# Fitting a nanobody to the ribosomal silencing factor RsfS

This site on RsfS from Micrococcaceae posed a problem of mixed chemistry. Aromatic and aliphatic side chains lay among arginines and acidic residues, so a binder had to cover greasy surface without stranding the nearby charges away from water or a partner.

Target sequence: MAITELVLSELRTAASAAADKLATNIVGLDVGERLGITDAFLVCSAPSERQIGAIVDEVERQLKEQHDSSPLRREGRGSGTWVLLDYGHMVVHVQHEEERAVYGLDRLYADVAKVDLQLPAEQ

Starting nanobody (VHH): QVQLQESGGGLVQAGGSLRLSCAASGSITKYFILTWYRQAPGKQREWVATMRGESDIDYASSVEGRFTLSRDNAKNTVYLQMNSLKPEDTAVYYCNLFYLIRDYWGQGTQVTVSS

The predicted pose of the binder on its target:
Amino acid sequence: MAITELVLSELRTAASAAADKLATNIVGLDVGERLGITDAFLVCSAPSERQIGAIVDEVERQLKEQHDSSPLRREGRGSGTWVLLDYGHMVVHVQHEEERAVYGLDRLYADVAKVDLQLPAEQ
Amino acid sequence: QVQLQESGGGLVQAGGSLRLSCAASGSITKYFILTWYRQAPGKQREWVATMRGESDIDYASSVEGRFTLSRDNAKNTVYLQMNSLKPEDTAVYYCNLFYLIRDYWGQGTQVTVSS
Repeated sequence: MAITELVLSELRTAASAAADKLATNIVGLDVGERLGITDAFLVCSAPSERQIGAIVDEVERQLKEQHDSSPLRREGRGSGTWVLLDYGHMVVHVQHEEERAVYGLDRLYADVAKVDLQLPAEQ
Repeated sequence: QVQLQESGGGLVQAGGSLRLSCAASGSITKYFILTWYRQAPGKQREWVATMRGESDIDYASSVEGRFTLSRDNAKNTVYLQMNSLKPEDTAVYYCNLFYLIRDYWGQGTQVTVSS
């Protein structure tokens, strides 16, 4: 079965926050059946470490403001070219465009369902 | 918790071959990204090759045609076959595994290529 309405709502908040800071290739992945350790991934990209930081900050701020949700764990890879925010029921990945192209999680998880993130049509 | 065991490093003459292994403990599904890096003294860490899941493989241009990644799913082991070795391949080779939501690193294995 697909992710719960609560997880979906938080995913959509995170996706909207990433879009507000001009993240690209924002994709939700319904991974729970395959992984068992979390229900969903949100994956997005940016062209610089500074913009990655801005996206991460906005995602954390909106999830705290709208859902009283804070990450359980935060991980960085490289010099900030891939940031992982672990919320338990979902994990947010913010990757530099180059990291996304080579190590993109959407290719690795091509067999799982995409989540309808309801992002604004006005990008 | 996954642990990585690297092996196969050593001293070899130029033109020779070595096979590095990166063995993962426990049960690993196809949702992994395994990368070999290397670092020579005084140099930055260099990407060598990456395997994503079952068969999606890329190589750095400096090693393409000479190095080959392969896997043995029964043993949860990825191999880096290194042929036509050159002195410039001398480095500590590191195996990195990104599995599910966590990173795992081996301790490194030394490869030394003498002329």

All structures and binding outcomes here were computational estimates, and none was measured. Each step applied substitutions to the incumbent, the best design up to that point, and was judged against it. Numbering runs sequentially along each chain and follows no antibody scheme.

## 1. Asp56→Phe

Asp56, in the binder's CDR2, formed a salt bridge with target Arg107. The predicted effect of Asp56→Phe was to weaken binding greatly. The variant could not be placed reliably on the target. A likely reason was that a bulky, uncharged ring could not replace a carboxylate as the arginine's partner.

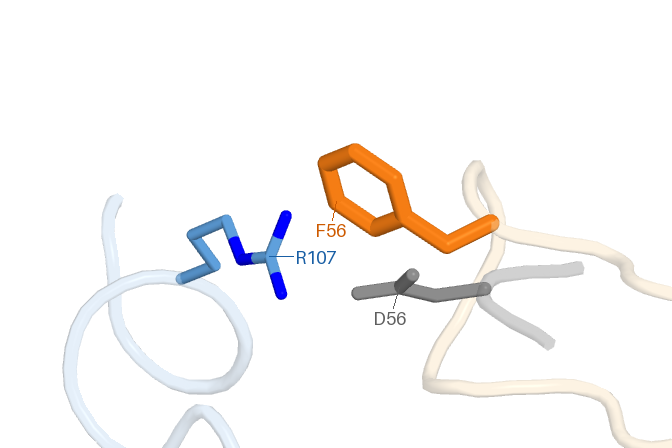
Asp56→Phe beside target Arg107, with the old side chain in gray, the new one in orange and the target in blue. Throughout, dashed lines are the polar contacts of just the one model drawn; the text follows the consensus of the predictions, so the two can differ.

## 2. Tyr31→Phe

Tyr31 in CDR1 lay against target Arg34, Leu35, Tyr109 and Asp111, and hydrogen-bonded to the last. The Tyr31→Phe variant was predicted to bind about as well, and the incumbent stayed. Phenylalanine kept the first three contacts but lost Asp111, as did binder Lys30. This suggested that the ring mattered more than its hydroxyl.

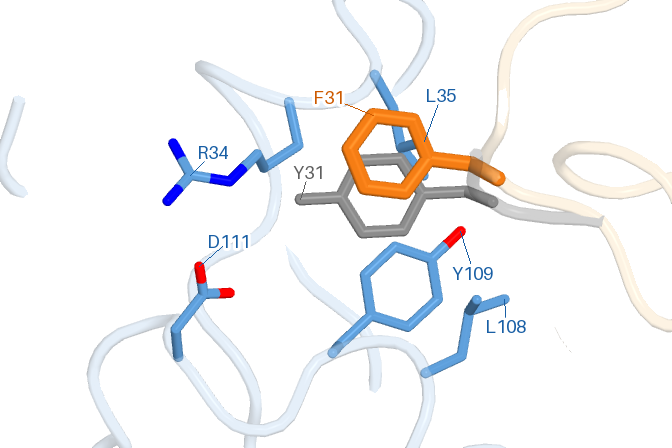
Tyr31→Phe among target Arg34, Leu35, Tyr109 and Asp111.

## 3. Asn96→Ile

Asn96 in CDR3 made a hydrogen bond to target Arg77. After Asn96→Ile, the modelled interaction was essentially undisturbed, and the substitution was not kept. Isoleucine only grazed Arg77, so that bond probably contributed little, as is common when water can serve in a partner's place.

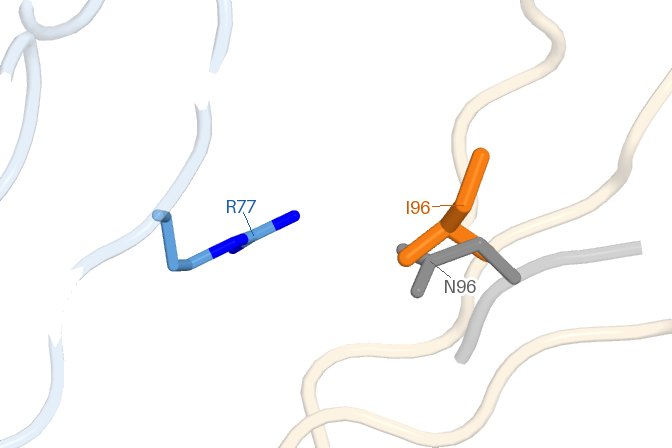
Asn96→Ile beside target Arg77.

## 4. Lys30→Ile

Lys30 in CDR1 paired its charge with target Asp111. What Lys30→Ile did to predicted binding was weaken it. Isoleucine found no lasting contact, and CDR3 packing shifted: binder Ile101 left target Ile37 and Phe41 and took over target Leu84 from binder Phe98. The same salt bridge had vanished harmlessly in step 2, so this wider shift may have contributed to the cost.

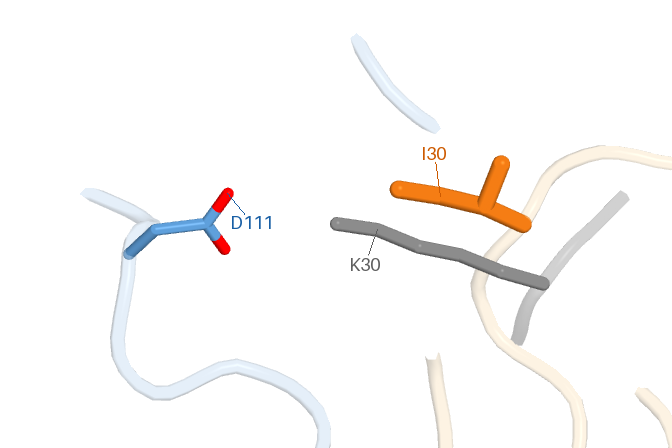
Lys30→Ile beside target Asp111.

## 5. Arg52→Met and Gly53→Met

In CDR2, Arg52 hydrogen-bonded to the backbone of target Val102 and rested on Tyr103, close to the like charge of Arg107. Binder Gly53 just brushed target Leu108. The variant with methionine at both positions was predicted to bind far worse. No dependable pose emerged. Either the lost hydrogen bond or bulk in place of a flexible glycine could have been responsible.

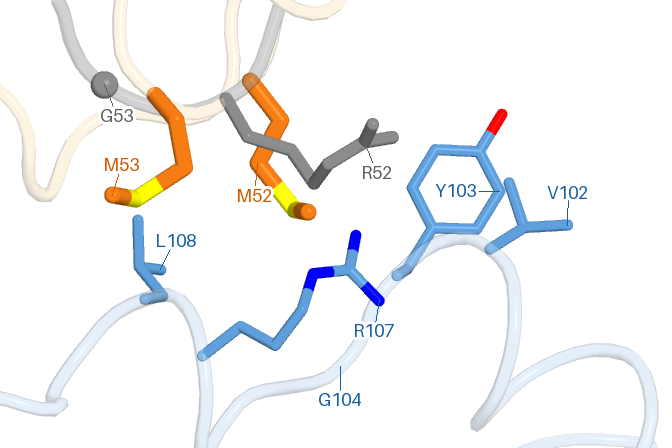
Arg52→Met and Gly53→Met near target Val102, Tyr103, Arg107 and Leu108.

## 6. Ile101→Thr

Ile101 in CDR3 sat against target Ile37, Phe41 and Val91, with a backbone hydrogen bond to Arg73. Owing to Ile101→Thr, the computed interaction was reinforced, and this variant became the incumbent. Threonine gave up Ile37 and Val91, kept Phe41 and the backbone bond, and added a second hydrogen bond to Arg73. Branched like isoleucine but carrying a hydroxyl, it seemed to suit a border between nonpolar and charged surface.

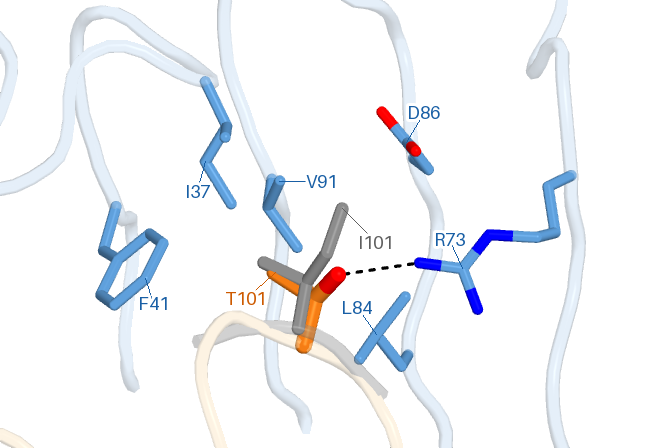
Ile101→Thr among target Ile37, Phe41, Arg73 and Val91.

## 7. Asp103→His

The binder's Asp103, in CDR3, leaned on target Arg77 and formed a salt bridge with it. Asp103→His left predicted binding much as it was, so the incumbent stood. Histidine lay instead against target Trp82 and Tyr103. Binder Arg102 gained a salt bridge to target Glu75, while binder Tyr31 lost its packing with target Asp111. The gains and losses appeared to cancel.

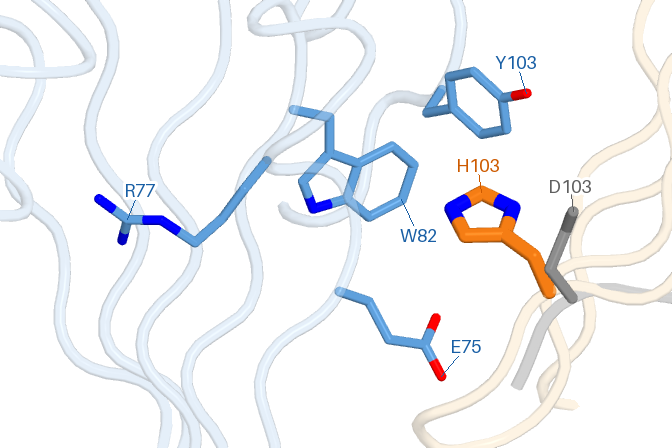
Asp103→His among target Glu75, Arg77, Trp82 and Tyr103.

## 8. Phe98→Gln and Arg102→Ser

In CDR3, Phe98 contacted target Arg77, Trp82, Leu84 and His93, while binder Arg102 lay against target Arg73 despite their shared charge. The variant carrying Gln98 and Ser102 was expected to bind far worse. Its position on the target was uncertain. Putting a polar amide on a largely nonpolar patch was a plausible cause, although the two substitutions were not separated.

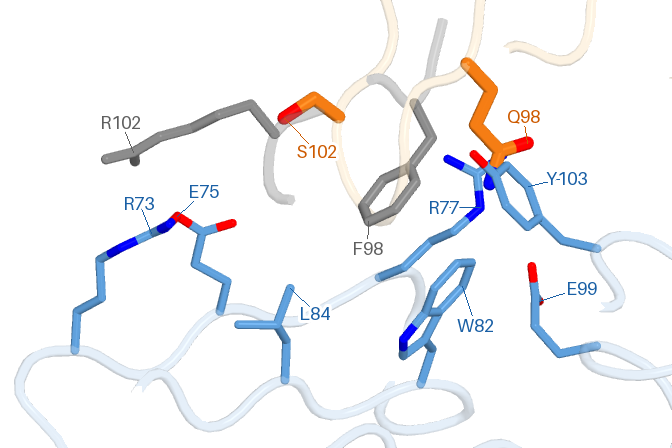
Phe98→Gln and Arg102→Ser near target Arg73, Arg77, Trp82 and Leu84.

## 9. Ile33→Val and Asp103→His

Ile33 in CDR1 touched target Tyr103 and Leu108, and binder Asp103 still paired with target Arg77. With Ile33→Val and Asp103→His together, the modelled interaction was greatly reinforced, and both joined Thr101 in a new incumbent.

Valine kept only the Tyr103 contact, histidine again met target Trp82 and Tyr103, and binder Thr101 reached target Ile37. Since histidine alone had made little difference in step 7, the gain apparently needed valine, either by itself or in cooperation with histidine. Trimming one carbon may have let the loops settle more snugly, but the contacts did not explain the size of the gain.

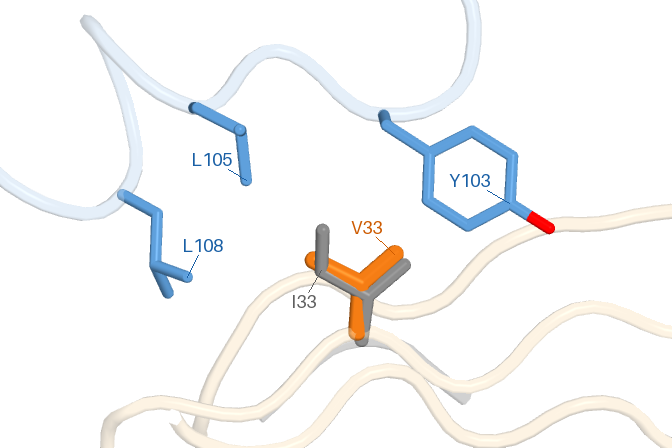
Ile33→Val beside target Tyr103, Leu105 and Leu108.

## 10. Arg52→His and Phe98→Tyr

Binder Arg52 bonded to the backbone of target Val102 and lay along Tyr103 and Gly104. Binder Phe98 now nestled among target Trp82, Leu84, His93, Tyr103 and Leu105. What Arg52→His and Phe98→Tyr did to computed binding was weaken it sharply.

Histidine kept the backbone bond and added a hydrogen bond to target Arg107, but tyrosine lost Leu84 and His93. Binder Trp47 and Thr50 also came away from target Val102, and binder Thr101 from target Ile37. A poorly accommodated hydroxyl or the shorter histidine may have shifted the whole fit.

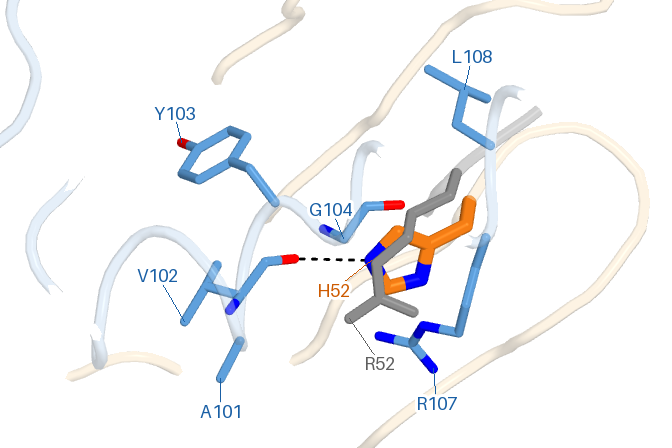
Arg52→His near target Val102, Tyr103, Gly104 and Arg107.

## 11. Tyr31→Glu and Phe98→Leu

Binder Tyr31 now hydrogen-bonded to target Arg34 and Asp111 while covering Leu35 and Tyr109. Binder Phe98 occupied the patch around target Trp82. The variant with Glu31 and Leu98 was predicted to bind far worse. Glutamate formed a salt bridge with Arg34 but touched nothing else, leucine retained only target Trp82 and Tyr103, and binder Lys30 lost its salt bridge. One new ion pair apparently could not repay the packing of two rings.

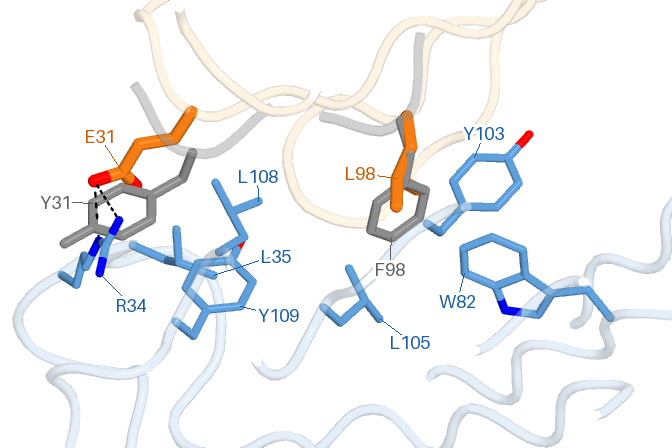
Tyr31→Glu and Phe98→Leu with target Arg34, Leu35, Trp82, Tyr103 and Tyr109.

## 12. Asp56→Pro and Arg102→Asn

Binder Asp56 paired with target Arg107, and binder Arg102 rested on target Arg73. Because of Asp56→Pro and Arg102→Asn, the predicted interaction was severely undermined. Proline made no persistent contact, asparagine hardly reached Arg73, and binder Thr101 slipped off target Val91. The missing salt bridge was a likely contributor, in line with step 1, though proline's rigidity or the shorter residue at 102 could also have mattered.

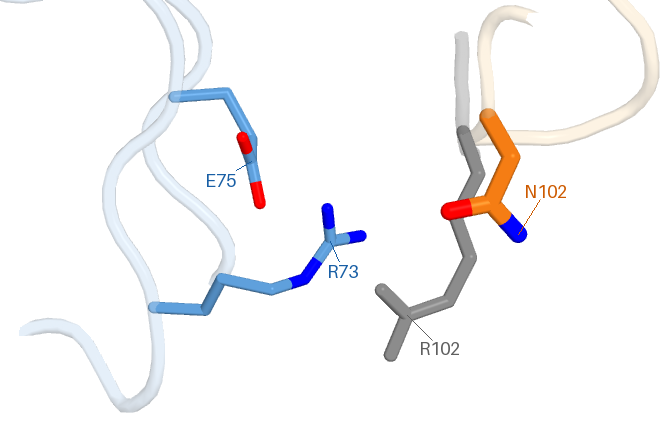
Arg102→Asn beside target Arg73 and Glu75.

## 13. Tyr31→Gly and Arg102→Ser

Binder Tyr31 spanned target Arg34, Leu35, Tyr109 and Asp111, while binder Arg102 met target Arg73. The effect of Tyr31→Gly and Arg102→Ser on modelled binding was to weaken it. Both small residues made only glancing contacts. Binder Lys30 lost target Asp111, and binder Leu100 lost target Leu35. Meanwhile binder Thr35, Tyr37 and Phe98 gained contacts with target Tyr103, Glu99 and Phe41, respectively, which may have cushioned the loss of packing.

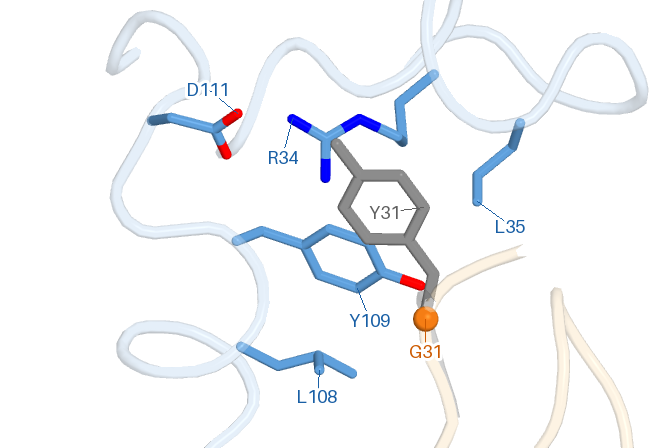
Tyr31→Gly among target Arg34, Leu35, Leu108, Tyr109 and Asp111.

## 14. Tyr31→Arg

The ring of binder Tyr31 had both a positive and a negative neighbour, target Arg34 and Asp111. The Tyr31→Arg variant was computed to bind far worse. Arginine formed a salt bridge with Asp111 and bonded to the backbone of target Leu108, but it sat close to Arg34. Binder Lys30 lost its own bridge, and target Leu35 lost contact with binder positions 31 and 100. Repulsion and poorer nonpolar packing probably outweighed the new bonds.

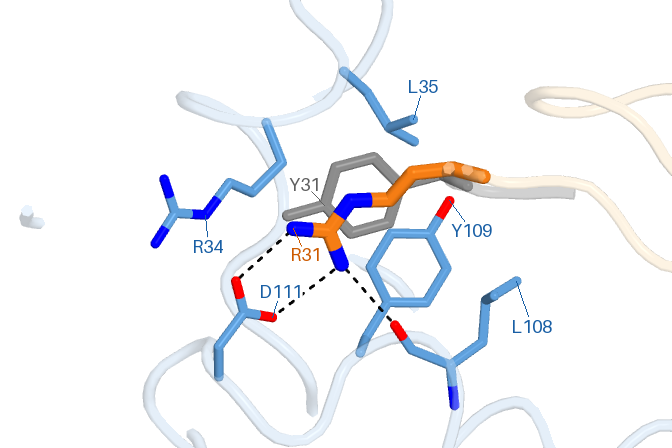
Tyr31→Arg among target Arg34, Leu35, Leu108, Tyr109 and Asp111.

## 15. Thr50→Ile and Arg52→Gln

In CDR2, Thr50 touched target Val102, and Arg52 ran along the target from Val102 to Gly104. Due to Thr50→Ile and Arg52→Gln, the expected interaction was badly undermined. Isoleucine added a contact with target Tyr103, and glutamine bonded to the backbones of both Val102 and Gly104, although binder Asn96 lost a hydrogen bond to Tyr103. These contacts did not account for so large a drop.

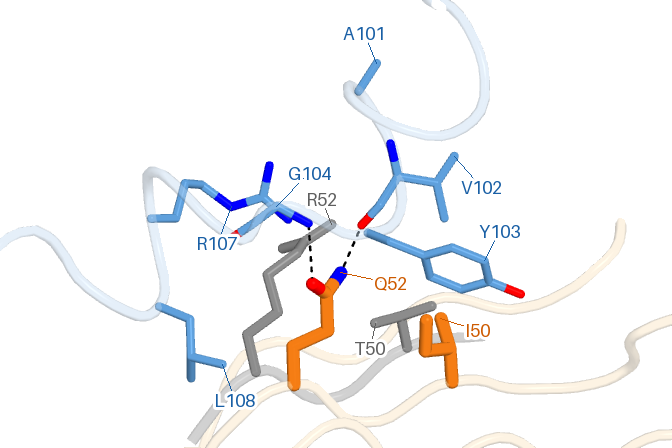
Thr50→Ile and Arg52→Gln near target Val102, Tyr103, Gly104 and Arg107.

## 16. Arg52→Lys and Asp56→Arg

Binder Arg52 held the backbone of target Val102 and lay near target Arg107, the partner of binder Asp56. What Arg52→Lys and Asp56→Arg did to predicted binding was weaken it drastically. No trustworthy arrangement of the complex was found. Reversing the charge at 56 presumably turned attraction into repulsion, while the lysine's share remained unknown.

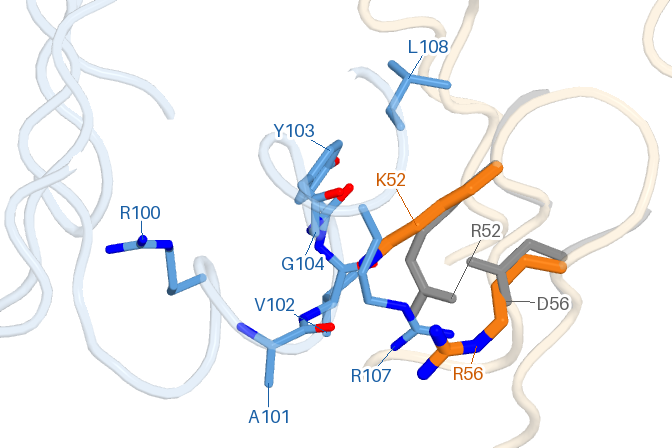
Arg52→Lys and Asp56→Arg laid onto the incumbent's pose, near target Val102, Tyr103 and Arg107.

## 17. Asp56→Tyr and Leu100→Ala

Binder Asp56 bridged to target Arg107, and Leu100 in CDR3 covered target Leu35 and Ile37. The variant with Tyr56 and Ala100 was predicted to bind far worse. It settled into no convincing pose. The ring at 56 recalled step 1 and might have been enough to cause this, so the cost of shortening the leucine could not be judged.

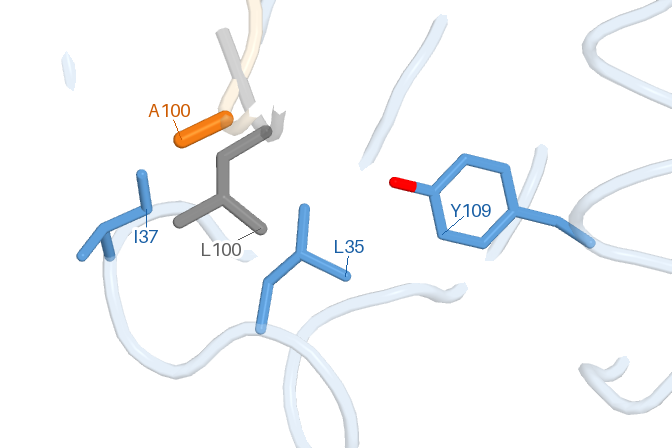
Leu100→Ala laid onto the incumbent's pose, near target Leu35, Ile37 and Tyr109.

## The resulting design

The best design came from step 9 and carried Ile33→Val, Ile101→Thr and Asp103→His. It was predicted to bind far better than the starting nanobody, with a confidently modelled interface.

Final sequence: QVQLQESGGGLVQAGGSLRLSCAASGSITKYFVLTWYRQAPGKQREWVATMRGESDIDYASSVEGRFTLSRDNAKNTVYLQMNSLKPEDTAVYYCNLFYLTRHYWGQGTQVTVSS

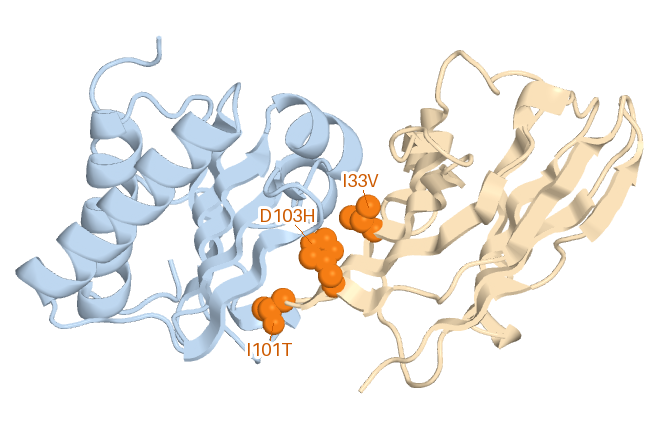
The whole final complex, with the target in pale blue, the binder in pale orange and the side chains that differ from the start as orange spheres.

## What the predictions favored

The predictions favored aromatic packing bordered by matched polar groups. At binder position 31, tyrosine or phenylalanine suited target Leu35 and Tyr109. Phe98 covered the patch around target Trp82 and Leu84, and binder Leu100 covered target Leu35 and Ile37. In CDR2, the preference was for an acid at 56 facing target Arg107, which binder Asp58 also engaged, and for arginine at 52 along the target backbone. Positions 52, 98 and 100 were only changed alongside others, so their individual importance was less certain.

The predicted gains came from modest changes: a small hydroxyl-bearing residue at 101 beside target Arg73, and valine at 33 combined with histidine at 103, both against target Tyr103. The models argued against removing or reversing the charge at 56, placing a charge at 31, exchanging Lys30 for isoleucine, or giving up either ring at 31 and 98. New hydrogen bonds and salt bridges did not rescue variants that had lost this aromatic packing.